# Fitting a helical minibinder to an AbiEii/AbiGii family toxin

How can a rigid helix grip a surface made largely of loops, where greasy side chains lie among exposed backbone groups that would otherwise bond to water? That is the problem at this site on a nucleotidyl transferase of the AbiEii/AbiGii toxin family, from Acidimicrobiia. All structures and outcomes here are computed predictions of the interface, not measurements.

Target sequence: MTADGSDGFDPDLILAVLDAHGVEYLLVGGIAARAYGAQRRTADVDCVPNTTIENLERVSAALRDLKARLRVGGMTDEEARQLPVQLNAATLAAFGSSTWMTDAGPLDLLVELRDRAGGRHTYNDLVGRAVRYEVGDLTVVLASLDDIIASKEFAGREKDRDGLPELMQLQQRLHDDGSP

Starting binder: RRERDRALALKALRAFERWLERGPGRSPNDARQLLVLATPVLKKYPDDPEIVRDFRRVRRRIVRRFF

Folding the sequences together gives this model.
Amino acid sequence: MTADGSDGFDPDLILAVLDAHGVEYLLVGGIAARAYGAQRRTADVDCVPNTTIENLERVSAALRDLKARLRVGGMTDEEARQLPVQLNAATLAAFGSSTWMTDAGPLDLLVELRDRAGGRHTYNDLVGRAVRYEVGDLTVVLASLDDIIASKEFAGREKDRDGLPELMQLQQRLHDDGSP
Amino acid sequence: RRERDRALALKALRAFERWLERGPGRSPNDARQLLVLATPVLKKYPDDPEIVRDFRRVRRRIVRRFF
Repeated sequence: MTADGSDGFDPDLILAVLDAHGVEYLLVGGIAARAYGAQRRTADVDCVPNTTIENLERVSAALRDLKARLRVGGMTDEEARQLPVQLNAATLAAFGSSTWMTDAGPLDLLVELRDRAGGRHTYNDLVGRAVRYEVGDLTVVLASLDDIIASKEFAGREKDRDGLPELMQLQQRLHDDGSP
Repeated sequence: RRERDRALALKALRAFERWLERGPGRSPNDARQLLVLATPVLKKYPDDPEIVRDFRRVRRRIVRRFF
């Protein structure tokens, strides 16, 4: 499950570190779409973690190993490293969704996906539809392609709209092949 | 230690103000994240007039610009 597009982006390393810490999460966004066969490039890892305090502590440990700093537009990496961020479960809970730069590239933590009508779906709402996927030695859990498509339809940004036709073709293929 | 932590808190608030003066590439989510970082500073120093004044100024400017 390899995405390209930016120098220094290593999504496989991000996933390996999350796995090594036992983080419960769903892979979403462009990296998950590429696992379903999309050709469109992506430059970050997006995930929806389980937000129990125990799991957020595992997330914070993974972020510490990745040397994560808050990703703020208009801020240099040096400036971001000096922000008073404490990587622990309480801080992650306070952020809700948050965006990070790591030594392996950008990682976004989302507390939910939205469906077409704007309904909110957390880890617990999504995991029952999720799909297991093998990346080398790792098993990664992907949000369903249906849920990924719905979230992009809700977001409605130009990049989301541009990527939808490919995803809908992939969705149709999976339904025609009898896949869930 | 408290004096060093206070100085770091003021430095962070001033960095947020400098960030506000920059051009495009900043979003409401960026601003939201900075406010989340600033909240513990206010809670730690609720009666410090310099911190309270600087926090309120940063918050007001962020809200006017992004929300």

The binder has 67 residues, so every higher number below belongs to the target. Each design is compared with the parent, the best binder so far, and its changes carry forward only if it replaces that parent.

## Helix 1 and outlying positions

Binder K11 grazes target Q82, while A15 and E21 have no steady contact. How do K11T, A15I and E21I rate? Beneficial, by prediction, and this design becomes the parent. T11 rests against Q82, and I15 against M75, E79 and Q82; I21 stays out of contact. Isoleucine plausibly fills space that alanine leaves empty, though no change is tested alone.

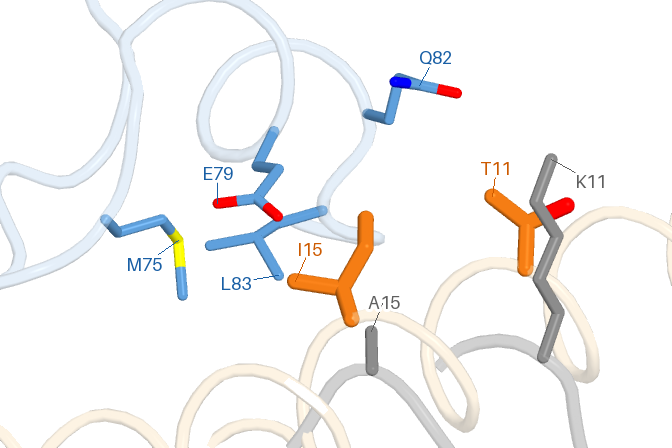
A15I and K11T beside target M75, E79, Q82 and L83, with old side chains gray, new ones orange and target residues blue. Only one of the repeated predictions is pictured each time, with dashes for its possible hydrogen bonds; the text follows the consensus of the predictions, so the two can differ.

What happens with A12M and F16I, where A12 lies against P84 and F16 against L83? Predicted binding improves, and both carry forward. M12 keeps P84. I16 loses contact and T11 leaves Q82, but I15 now reaches L83. The longer methionine may cover the proline ring better, or the smaller residue 16 may let the helix settle.

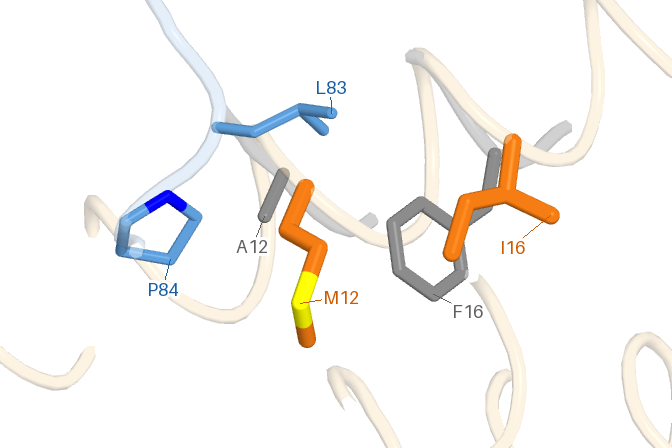
A12M and F16I near target L83 and P84.

R1, K43 and Y45 have no steady hold on the target. Do R1S, K43R and Y45F weaken the interaction? No, it is predicted to tighten, giving a new parent. None of the replacements makes steady contact either, so contacts do not explain the gain.

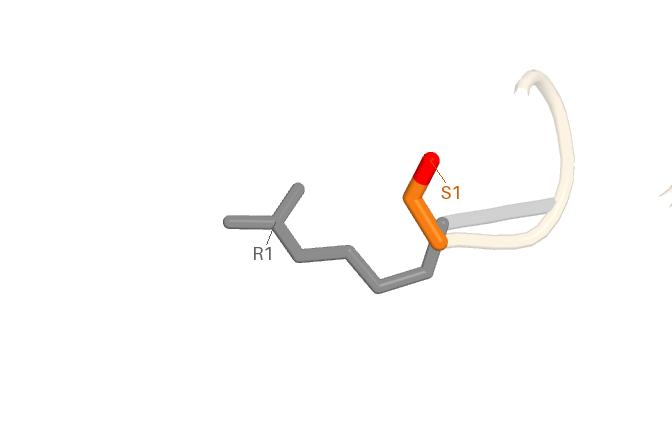
R1S, with no target residue close enough to draw.

## The connecting loop and helix 2

R22 hydrogen-bonds to the G74 backbone and forms a salt bridge with E79. D30 touches V72 and bonds to the G73 backbone. Q33 lies against L70 and F95 and bonds to R71 and T99. Are R22P, D30R and Q33V worth making? Probably not: predicted binding falls sharply, and no reliable pose emerges. Losing three polar anchors together is the likely cause.

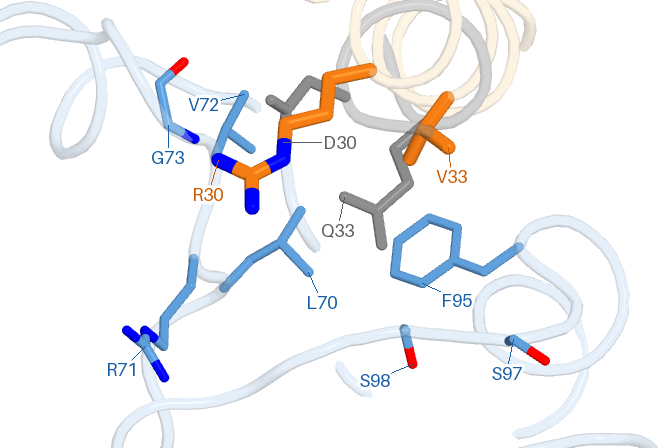
Q33V and D30R with target L70, R71, V72, G73 and F95.

L8 skims P84, R26 skims G73, and R22 holds G74 and E79. Do L8Y, R22L and R26K disrupt association? Yes, severely in the prediction. Y8 settles on P84 and K26 still skims G73, but L22 holds nothing, and I15 slips off M75 and E79. Leucine cannot form a salt bridge, making it the main suspect.

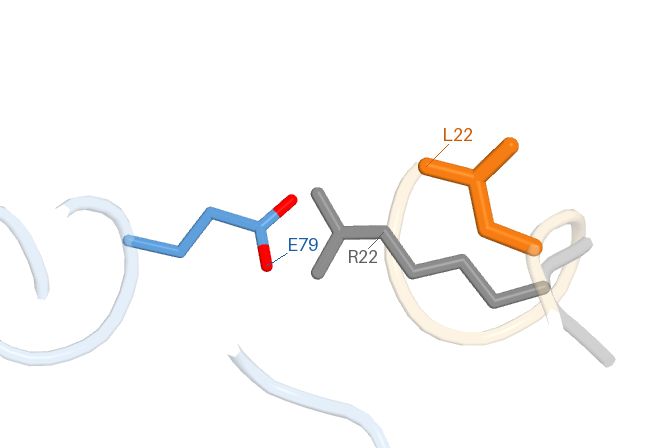
R22L near target E79, with the old binder laid onto the new pose.

How do R26S, D30N and L37F rate, given that R26 brushes G73, D30 holds V72 and G73, and L37 nestles against L83, P84 and V85? Very harmful, by prediction. S26 still brushes G73, while N30 keeps V72 but loses the backbone bond. F37 trades L83 and P84 for L70, T91, F95 and W100. The ring may shift the helix, so reaching more residues need not mean fitting better.

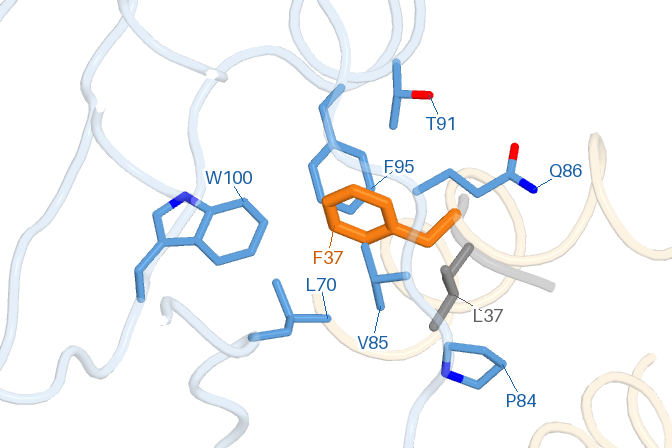
L37F among target L70, P84, V85, T91, F95 and W100.

## The helix flanks

What happens with L8E and V63R, when L8 only grazes P84 and V63, in helix 3, has no steady contact? Predicted binding stays level, and the parent is kept. E8 still grazes P84 and R63 remains free. Both charges can probably stay in water.

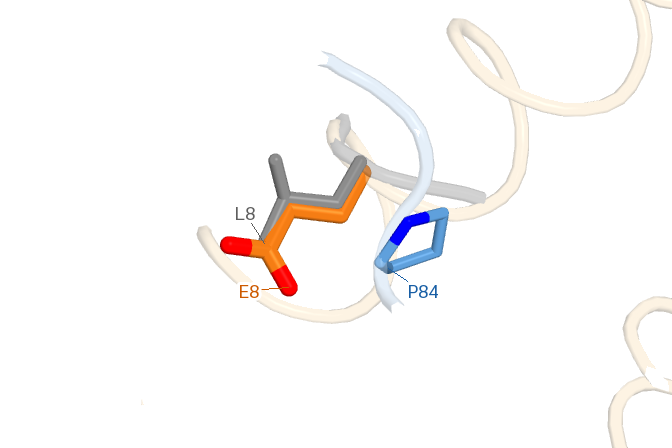
L8E beside target P84.

V36 sits against A94 and F95, and P40 has no steady partner. Do V36L and P40D weaken the interaction? Yes, the predicted loss is large. L36 keeps both neighbors and D40 finds none, while I15 loses L83, R32 its bond to S97, and Q33 its contact with L70. Extra bulk or the loss of proline could reposition helix 2.

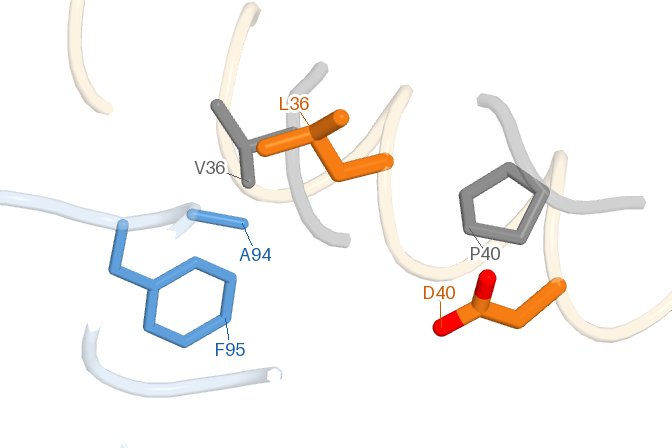
V36L and P40D near target A94 and F95.

I15 covers M75, E79, Q82 and L83; R18 brushes E79, and G25 brushes G73 and G74. Are I15E, R18M and G25S worthwhile? No, binding is expected to drop steeply. None of the new residues holds the target. Glutamate at 15 probably suits neither the greasy patch nor the negative charge of E79.

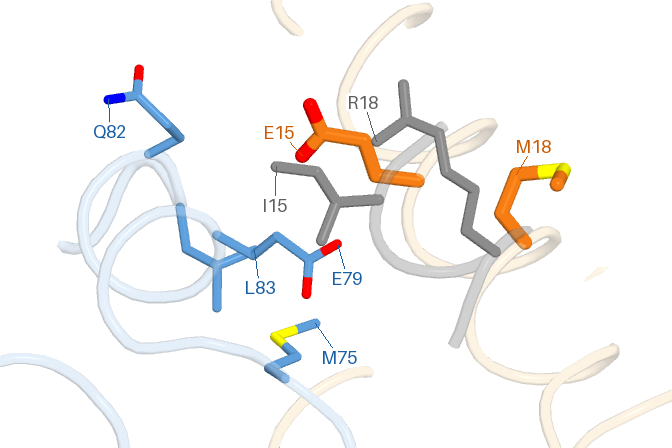
I15E and R18M facing target M75, E79, Q82 and L83.

## Around the target's V72–V85 stretch

D30 bonds to G73, Q33 bonds to R71 and T99, and L37 meets L83, P84 and V85. Do D30M, Q33M and L37M disrupt association? Yes, the prediction is far poorer, with no dependable pose. Methionine offers grease but cannot replace the hydrogen bonds at 30 and 33, which is the likeliest explanation.

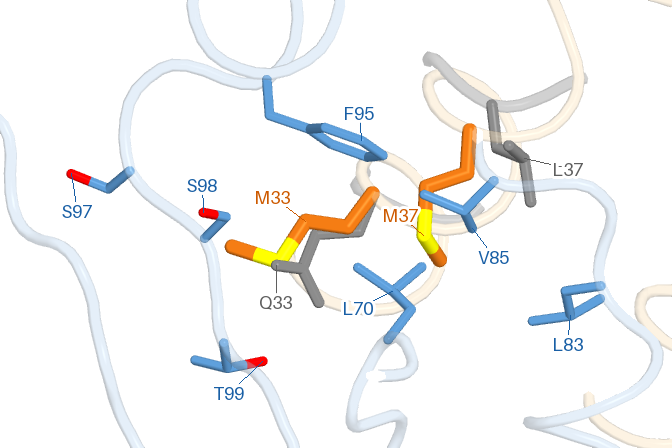
Q33M and L37M, laid onto the parent's pose, near target L70, L83, V85, F95 and T99.

R22 pairs with E79, G25 skims G73 and G74, and L34 lies on V72 and M75. How do R22E, G25Y and L34M rate? Very harmful, the prediction says. E22 has no partner, Y25 still only skims, and M34 swaps M75 for L83. I15 again loses M75 and E79. Reversing the charge at 22 probably turns attraction to E79 into repulsion.

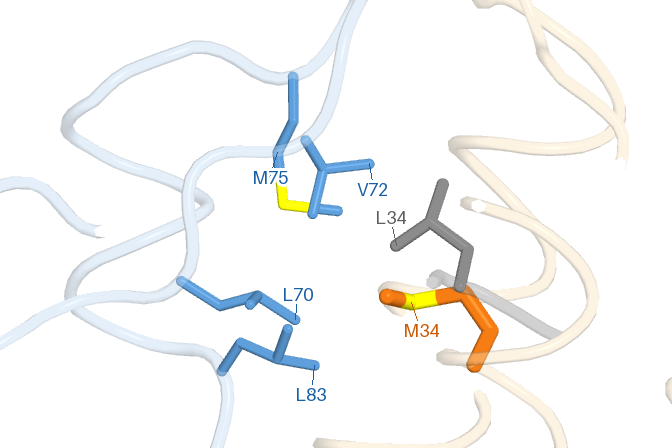
L34M among target L70, V72, M75 and L83.

What happens with M12V, G25T and D30H, where M12 covers P84, G25 brushes G73 and G74, and D30 holds V72 and G73? Predicted binding deteriorates. V12 and H30 keep their predecessors' contacts, and T25 has none. Nearby, Q33 loses L70 and its bond to R71, and R32 loses S97. The bulkier histidine may nudge this network, though the other changes could contribute.

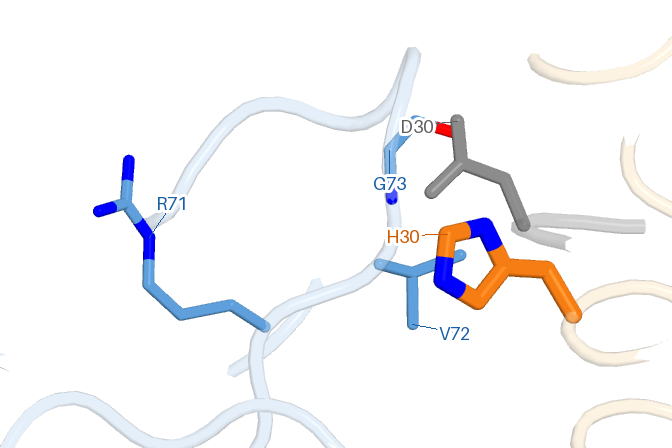
D30H beside target R71, V72 and G73.

A9 has no steady contact, while L37 rests on L83, P84 and V85. Do A9G and L37I weaken the interaction? Yes, it is predicted to loosen. G9 remains free, I37 exchanges P84 for F95, and I15 and L34 lose E79 and M75, respectively. Glycine may destabilize helix 1, or isoleucine's branching near the backbone may fit less well.

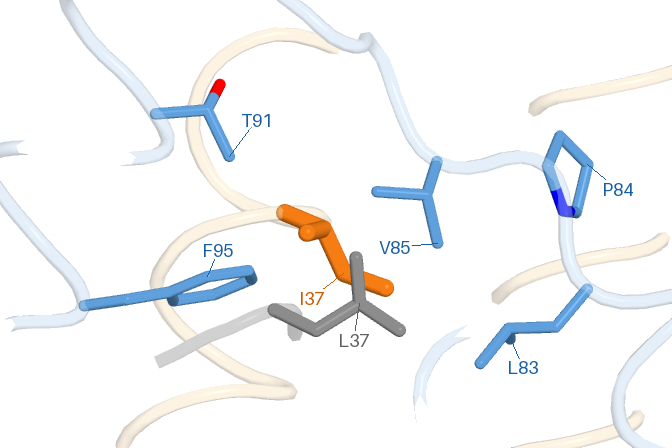
L37I among target L83, P84, V85, T91 and F95.

## Along helix 2 and its neighbors

S27 has no steady partner and N29 just reaches T99. Are S27D and N29Q worth making? Not for binding: little change is expected, so the parent stays. D27 remains free, and Q29 bonds to the S97 backbone. An exposed hydrogen bond may merely replace one to water.

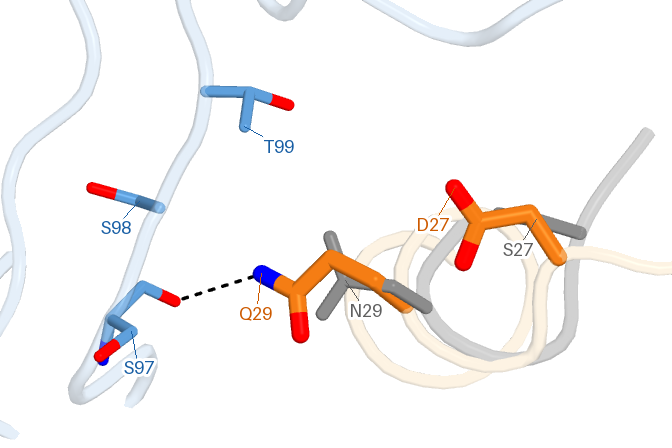
N29Q and S27D near target S97, S98 and T99.

Do L8E and P40D disrupt association, when L8 barely reaches P84 and P40 has no steady contact? Yes, predicted association suffers badly. E8 lies on P84, D40 bonds to T91 and binder K44 to Q86, but L37 moves from P84 to F95. L8E appears harmless alongside V63R, whereas both P40D designs fare poorly. That points to P40, which may shape helix 2.

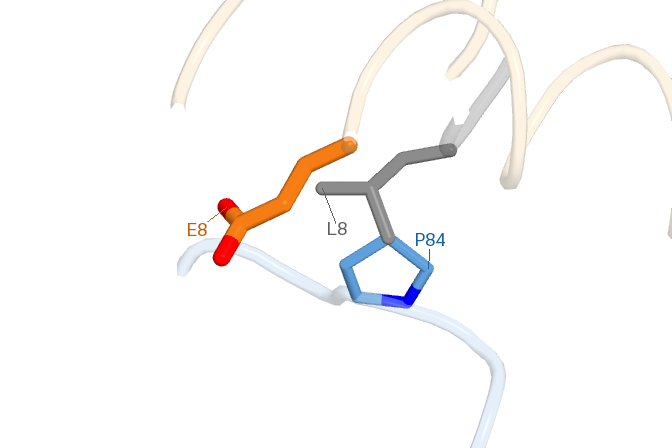
L8E next to target P84.

G25 skims G73 and G74, R32 bonds to the F95 and S97 backbone, and Q33 holds L70, R71, F95 and T99. How do G25H, R32I and Q33H rate? Very harmful, by prediction. H25 and I32 make no steady contact. H33 takes over the bonds to F95 and S97 but abandons R71 and T99. One ring apparently cannot do the work of two long polar side chains.

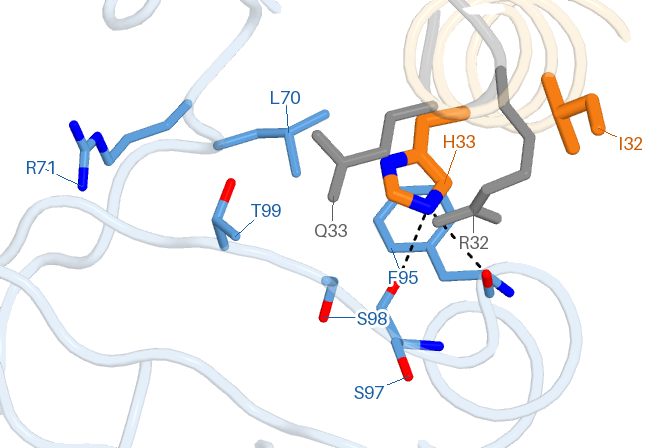
Q33H and R32I by target L70, R71, F95, S97 and T99.

What happens with L8I, R22K and L37M, where L8 grazes P84, R22 holds G74 and E79, and L37 meets L83, P84 and V85? Predicted binding stays about level, and the parent is kept. I8 rests on P84, K22 preserves both polar links, and M37 keeps leucine's partners while adding F95. Conserving positive charge at 22 and flexible grease at 37 seems sufficient.

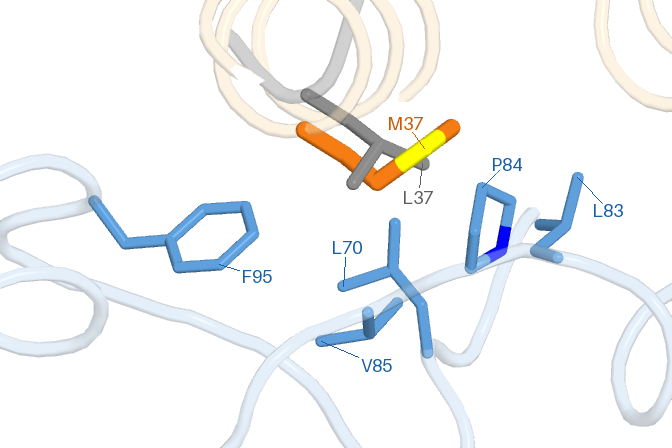
L37M among target L70, L83, P84, V85 and F95.

## The whole interface

The best design is the third, carrying K11T, A15I, E21I, A12M, F16I, R1S, K43R and Y45F. It is predicted to bind far better than the start, with a confidently modelled interface.

Final binder: SRERDRALALTMLRIIERWLIRGPGRSPNDARQLLVLATPVLRKFPDDPEIVRDFRRVRRRIVRRFF

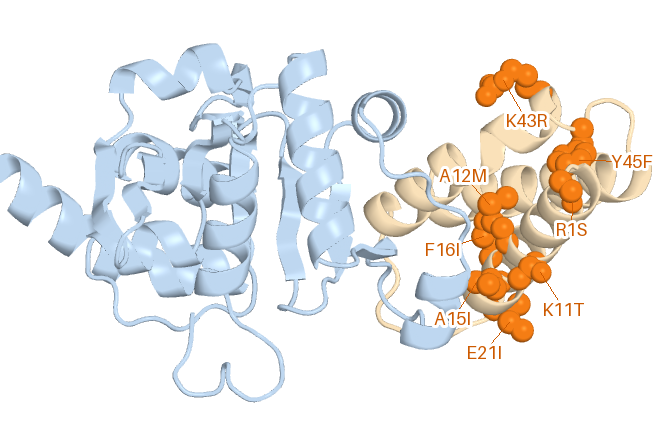
The final complex, with the target pale blue, the binder pale orange and side chains that differ from the start as orange spheres.

What does this target want? The predictions favor hydrophobic coverage of V72, M75 and L83–V85 by binder M12, I15, W19, L34 and L37, with V36 against A94 and F95. Methionine also appears acceptable at 37.

They favor polar anchors around that packing: arginine or lysine at 22 for E79 and G74, W19 and D30 bonding to the G73 backbone, R32 to the F95 and S97 backbone, and Q33 to R71 and T99. P40 seems worth keeping despite having no steady contact.

Designs are predicted to suffer when they put acid at 15, 22 or 40, replace polar anchors with grease, or place an aromatic ring at 37. Because the changes come in groups, these warnings are inferences, best supported at 22 and 40.